Biochemist: What surface of the target, a DUF2442 domain-containing protein, does this antibody Fv cover?

Target: MMGTDEYVLVDVTDVRVLSRYVTELTFDDGSVKVIDLEDWLTGPDFGWLLEDYPAFCEVAVDSESGTIRFSNGAEFSPAGLYLAAKAAVPA

Starting design: VH: QVQLVQSGAEVKKPGASVKVSCKASGYTFTNYAINWMRQAPGQGLEWMGWIDPYTGNTKYADKFQGRVTFTLDTSISTAYMELSRLRSDDTAVYYCARSWGYYYKFSYWGQGTLVTVSS VL: DVVMTQSPLSLPVTLGQPASISCRSSQSLLYPPFFPTLHWYLQKPGQSPQLLIYKASNRASGVPDRFSGSGSGTDFTLKISRVEAEDVGVYYCMQALGTPPTFGQGTKLEIK

Modelled complex:
């Protein structure tokens, strides 16, 4: 169990907002996952995005950090996104 | 732009302590662990440990356990490394670098701080 | 701790020629689902290390495509297709499989 830290050593390579805050993430292990970020948009770093949807939609991958970044520089952990994101609707 | 700026060079006597600072800018300081590495003159790199600015938790390499202490001042986005009971073989350049927790990919490094320990 | 062994330790190269640096780990750096936890750094004279290649084969931002990395398991290679003067420095591999992360001894690349 504790020997699985490598599963969290992924980088996000692409991001696409699908609907509302439902967001598609591509990781460098080849996986494509979906997460609803609405409940993640809390606190001073992220809560303002609930009031500024165009700013949420400007989310982009930052290749140096290997994760998604918003205009204020706020980022989510790539491992956190990988572990929490799921197939919302199987293709 | 992410920057890690370290304090200036130090000259110390054996038995003394040294405290090196690492000031972060351009990112959310509490998102990334601050790792410390050192490099003796003409030698390779050695990891000393990390501190997590969100929790205050630390991990020290076994070699330095009991001699090194990592601390923070989050109000100025600064991490500190204090090494005590200095020996001449502690002469090295000390570096800070950030990581996503246990994901040891060091994209950004401080400029280094030379600590010279001599009698 | 995982021991990282680089070869050669000294690498004189003629400008414009290829260079190759080997890194071997004392244990496999692969875990399912196949993340090679091996990174390469370049330390130019008088500078901090800079990330060059991560996860064995991915170029860091701003790294020229003449640099490439390969390998998995225990044997890893960094290649420079055509050495330029700015490539002078010491190259380190680092395993990031677990704590502590550990570095190879370094390979000093020089123009001869």

Structural biologist: Mostly loops, where acidic side chains mix with hydrophobic ones. Every structure and outcome here is computed, with nothing measured at the bench. H: and L: mark the antibody's heavy and light chains, target residues have no prefix, and numbering is sequential along each chain. Each candidate is made from and compared with the best design so far, the incumbent.

Biochemist: Does H:D52N weaken the interaction?

Structural biologist: Yes, it is predicted to, so the starting design stays. The aspartate, in CDR-H2, has no steady target contact. The candidate cannot be placed on the target with confidence, so contacts don't explain the drop.

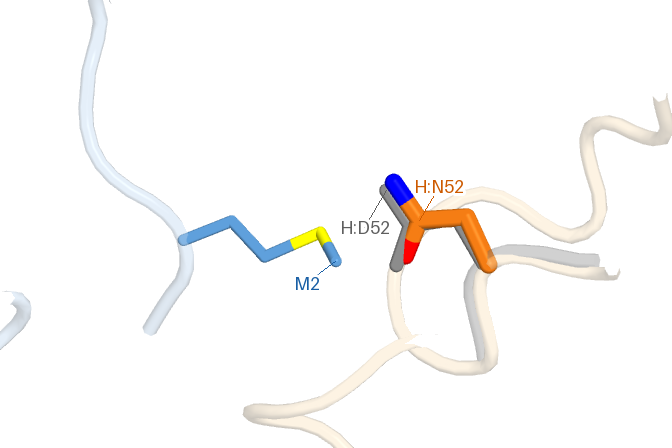
H:D52N near target M2, with the old side chain gray, the new one orange and the target blue. Throughout, dashed lines are the polar contacts of just the one model drawn; the text follows the consensus of the predictions, so the two can differ.

Biochemist: If the binder carried H:G101T, would binding get stronger?

Structural biologist: Yes, far stronger in the prediction, and this becomes the incumbent. Neither residue at this CDR-H3 position touches the target steadily, but the pose shifts. H:K105 gains a hydrogen bond to the E64 backbone, and L:Y31 meets V8 and bonds to the L9 backbone, while L:K55 stops packing against L9. Threonine may act indirectly, by restricting a loop that glycine leaves flexible.

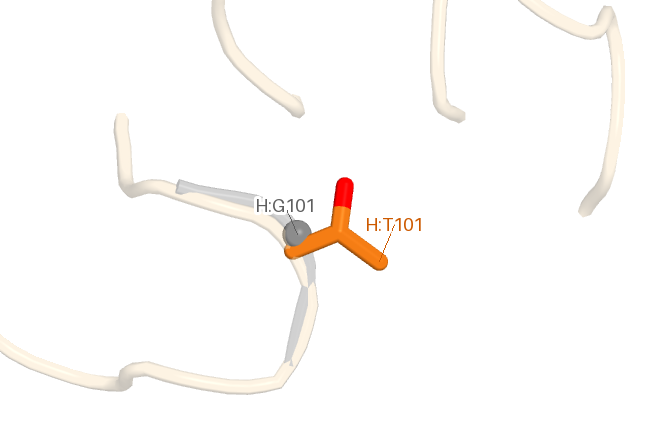
H:G101T, with no target residue close enough to draw.

Biochemist: I'm considering ordering H:W100R. Does it bind better or worse than the incumbent?

Structural biologist: Far worse, by prediction. This CDR-H3 tryptophan lies against T67, S77 and P78 and hydrogen-bonds to the S65 backbone. With arginine, no reliable pose emerges. The broad ring probably fits this patch in a way a flexible, charged chain cannot.

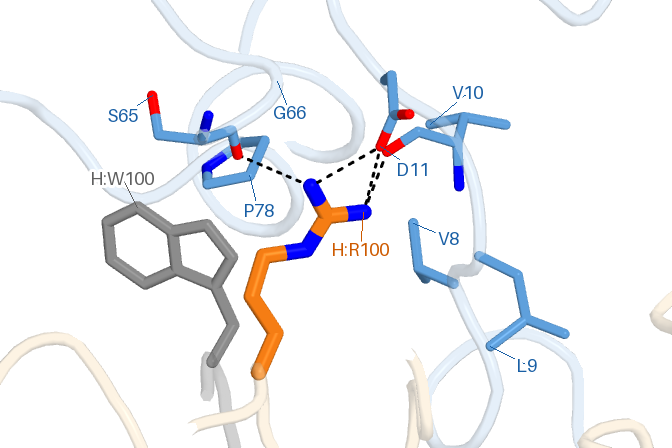
H:W100R among target residues including S65, G66 and P78.

Biochemist: Evaluate H:T28K: better, worse or equivalent?

Structural biologist: Equivalent as modelled, so it isn't kept. In CDR-H1, threonine's hydrogen bond to D45 gives way to a salt bridge and packing, while H:N31 loses its bond to the E75 backbone. Gain and loss may cancel.

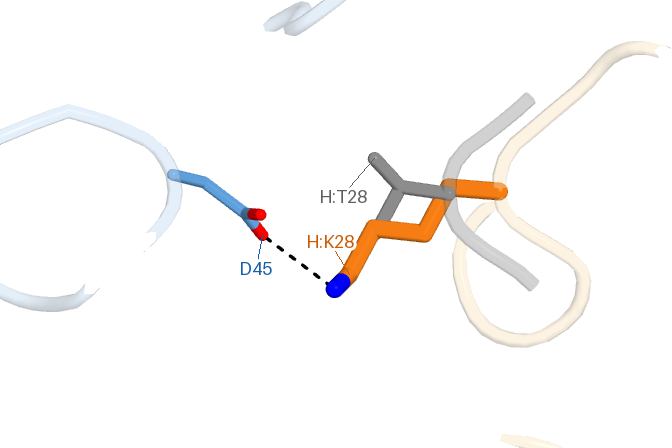
H:T28K beside target D45.

Biochemist: Does H:D52N weaken the interaction now that H:T101 is present?

Structural biologist: No, the predicted interaction tightens, and the mutation is carried forward. Where aspartate has no stable contact, asparagine hydrogen-bonds to D5 and the G3 backbone. H:T55 and H:N57 also gain bonds to D5, and H:Y54 settles against G3. Removing a negative charge near D5 plausibly helps, though apparently only in the pose that comes with H:G101T.

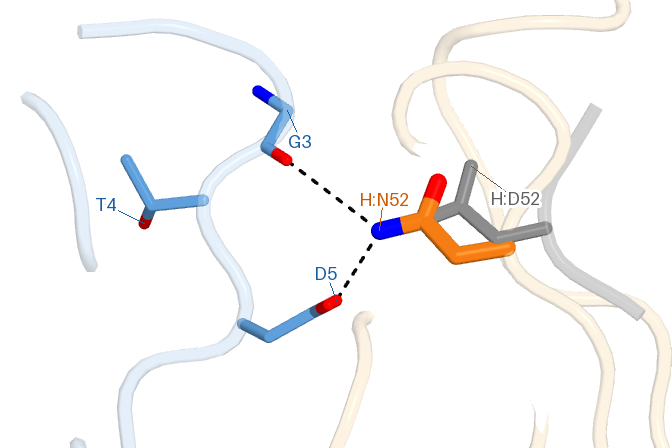
H:D52N with target G3, T4 and D5.

Biochemist: Would L:Y31S make binding stronger?

Structural biologist: No, it is expected to weaken sharply. The CDR-L1 tyrosine rests on Y7 and L9 and bonds to the L9 backbone, whereas serine only grazes L9, presumably being too short. Elsewhere, H:Y32 gains packing against E75, but H:T55 loses its bond to D5.

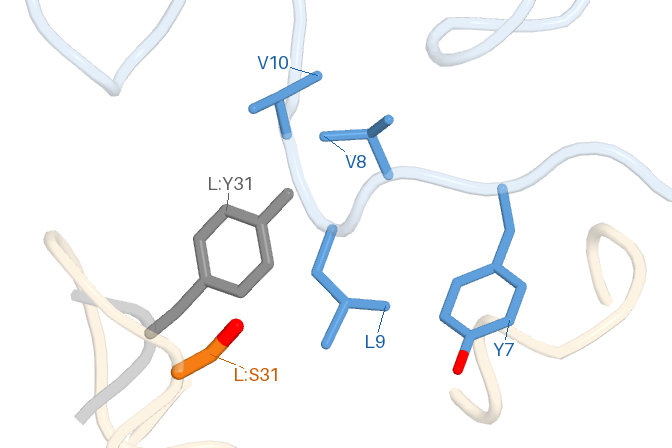
L:Y31S alongside target Y7, V8, L9 and V10.

Biochemist: Is a candidate combining H:T55S, H:T101S and L:L97N worth ordering?

Structural biologist: No, predicted binding drops steeply. Both serines keep the threonines' contacts with D5, and the CDR-L3 backbone still bonds to Y7. H:W50 gains packing with D5 and L:F35 with D29, while H:Y102 loses E6. These changes don't readily explain so large a drop, and no single mutation can be blamed.

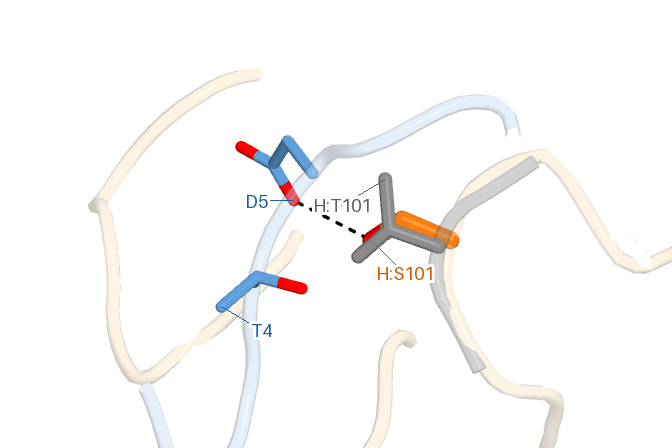
H:T101S near target T4 and D5.

Biochemist: How does H:Y103L rate: better, worse or equivalent?

Structural biologist: A far worse binder, as computed. The CDR-H3 tyrosine contacts L9 and D11 and hydrogen-bonds to the latter. Leucine keeps only L9, which suggests that losing D11 is costly when nothing else changes to compensate.

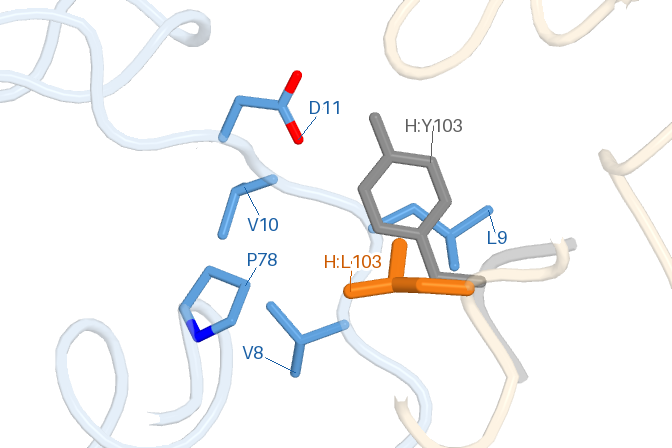
H:Y103L with target residues including L9 and D11.

Biochemist: Does L:Y31N weaken the interaction?

Structural biologist: Yes, greatly, in the prediction. Asparagine preserves both the packing against L9 and the bond to its backbone, but loses Y7. Taken with the serine result, this points to the aromatic ring's contact with Y7 as important.

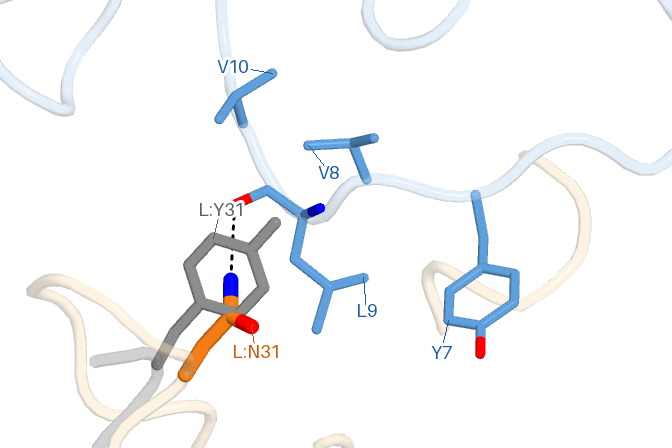
L:Y31N alongside target Y7, V8, L9 and V10.

Biochemist: With H:Y102L, would the binder hold on more strongly?

Structural biologist: No, modelled binding is much weaker. This CDR-H3 tyrosine spans D5, E6 and Y7, while leucine reaches only Y7. H:T55 and H:T101 also lose their bonds to D5, so the ring may hold that target loop in place for them.

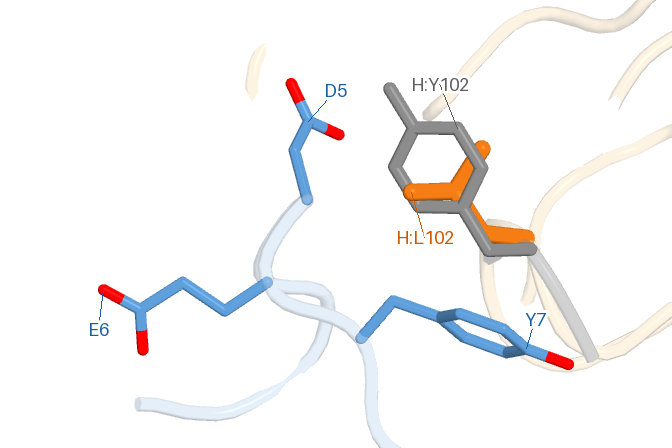
H:Y102L beside target D5, E6 and Y7.

Biochemist: If I order H:Y32T, should I expect better or worse binding?

Structural biologist: Expect much worse. The CDR-H1 tyrosine hydrogen-bonds to E75, while threonine, probably for lack of reach, makes no lasting contact. H:Y102 also loses E6. A new salt bridge from H:R98 to E75, and contacts from H:S107 and L:S61 to E64, apparently don't compensate.

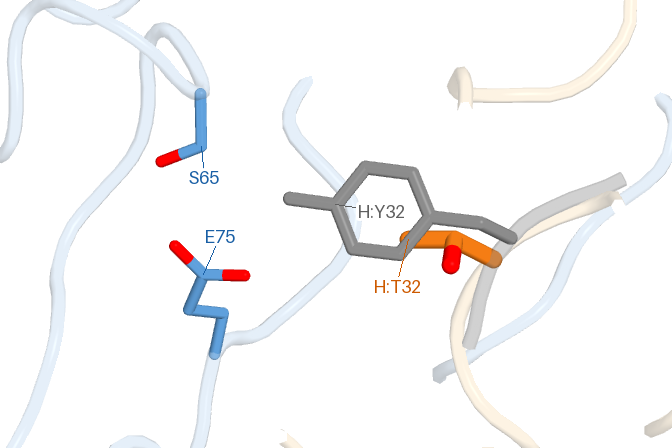
H:Y32T near target S65 and E75.

Biochemist: Is H:Y108K better, worse or equivalent?

Structural biologist: Equivalent in predicted binding, so the incumbent stays. The tyrosine, at the end of CDR-H3, leans on E64, and lysine hardly reaches it despite the opposite charge. That packing seems dispensable.

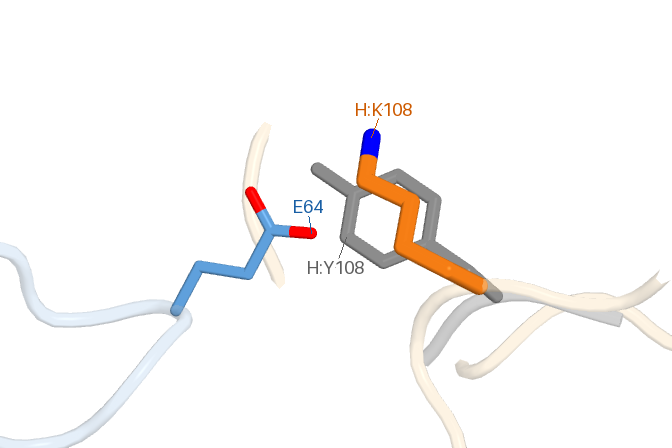
H:Y108K beside target E64.

Biochemist: Does H:N57K loosen the interaction?

Structural biologist: Yes, the computed interaction weakens. The CDR-H2 asparagine hydrogen-bonds to D5, which lysine merely brushes, and H:Y102 slips off E6. Around D5, a well-placed hydrogen bond appears to matter more than positive charge.

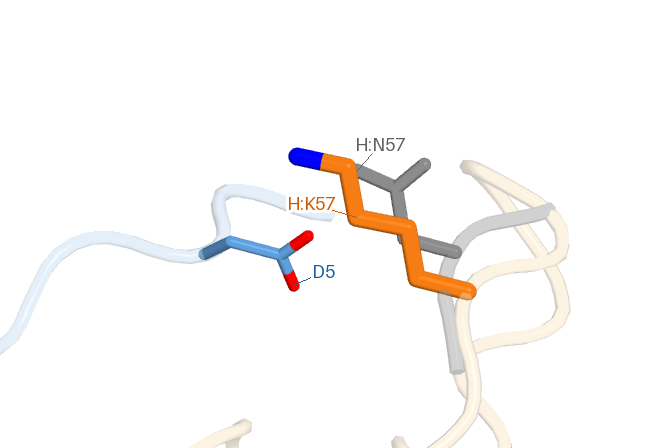
H:N57K beside target D5.

Biochemist: If the binder carried H:T101Y, would binding strengthen?

Structural biologist: No, it is predicted to weaken greatly. In the current incumbent, threonine sits against D5 and hydrogen-bonds to it. Tyrosine spreads over G3, T4 and D5 without that bond, while H:Y54 loses G3 and H:T55 loses its bond to D5. The ring probably crowds the site.

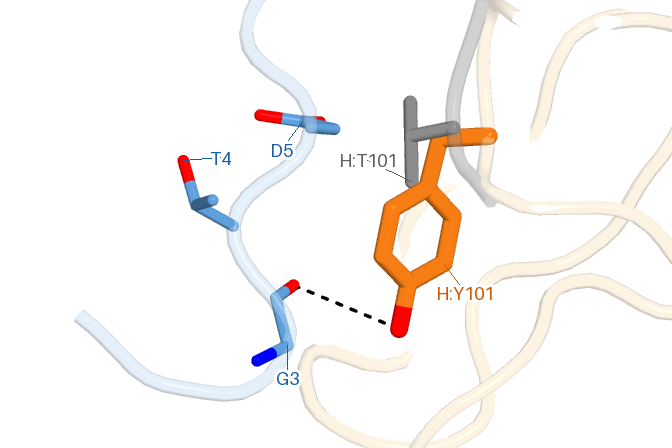
H:T101Y with target G3, T4 and D5.

Biochemist: I'm weighing an order for H:Y103M, H:K105R and L:P32N together. Better or worse?

Structural biologist: Better; predicted binding improves, and all three are kept. Methionine retains L9 but gives up D11. Arginine, also in CDR-H3, preserves lysine's salt bridge to D11 and bond to the E64 backbone. Neither L:P32 nor L:N32, in CDR-L1, steadily touches the target. Elsewhere H:W50 gains packing with D5, and in the framework L:L51 meets E64 and L:Y54 bonds to S63. These gains may offset a loss that seems costly with H:Y103L, but no one mutation can take the credit.

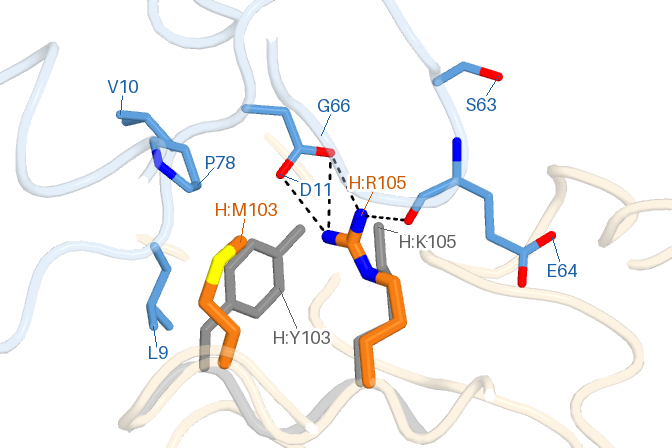
H:Y103M and H:K105R with target residues including L9, D11, S63 and E64.

Biochemist: Which design comes out best overall?

Structural biologist: The one carrying H:D52N, H:G101T, H:Y103M, H:K105R and L:P32N. It is predicted to bind far better than the start, with a confidently modelled interface.

Its sequence: VH: QVQLVQSGAEVKKPGASVKVSCKASGYTFTNYAINWMRQAPGQGLEWMGWINPYTGNTKYADKFQGRVTFTLDTSISTAYMELSRLRSDDTAVYYCARSWTYMYRFSYWGQGTLVTVSS VL: DVVMTQSPLSLPVTLGQPASISCRSSQSLLYNPFFPTLHWYLQKPGQSPQLLIYKASNRASGVPDRFSGSGSGTDFTLKISRVEAEDVGVYYCMQALGTPPTFGQGTKLEIK

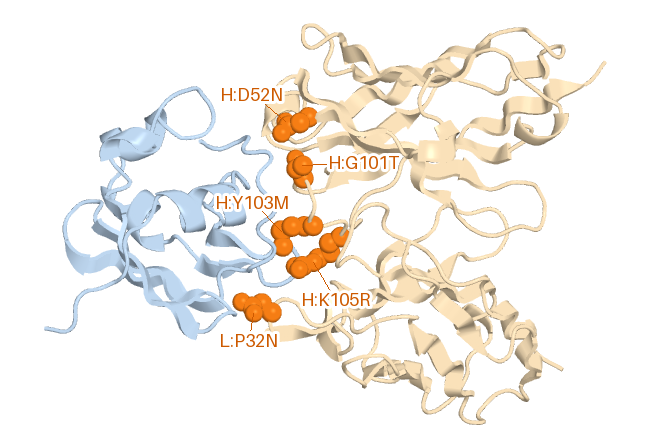
The whole final complex, with the target pale blue, the binder pale orange and side chains that differ from the start as orange spheres.

Biochemist: So what does this target want from a binder?

Structural biologist: The predictions favor aromatic side chains at four positions: H:W100 against T67 and the stretch from E75 to P78, H:Y102 across D5 to Y7, L:Y31 on Y7 and L9, and H:Y32 bonding to E75. Around D5 they favor compact, neutral hydrogen-bonding residues, namely H:N52, H:T55, H:N57 and H:T101, with H:N52 helping only once H:T101 is in place. D11 pairs with lysine or arginine at H:105. At H:103, L9 is covered by tyrosine, or by methionine alongside its companion mutations.

They disfavor replacing those aromatics, using leucine alone at H:103, and putting a bulky ring at H:101. And although the surface is acidic, added positive charge brings no predicted gain where tried: it makes little difference at H:28 and H:108, and does harm at H:57 and H:100.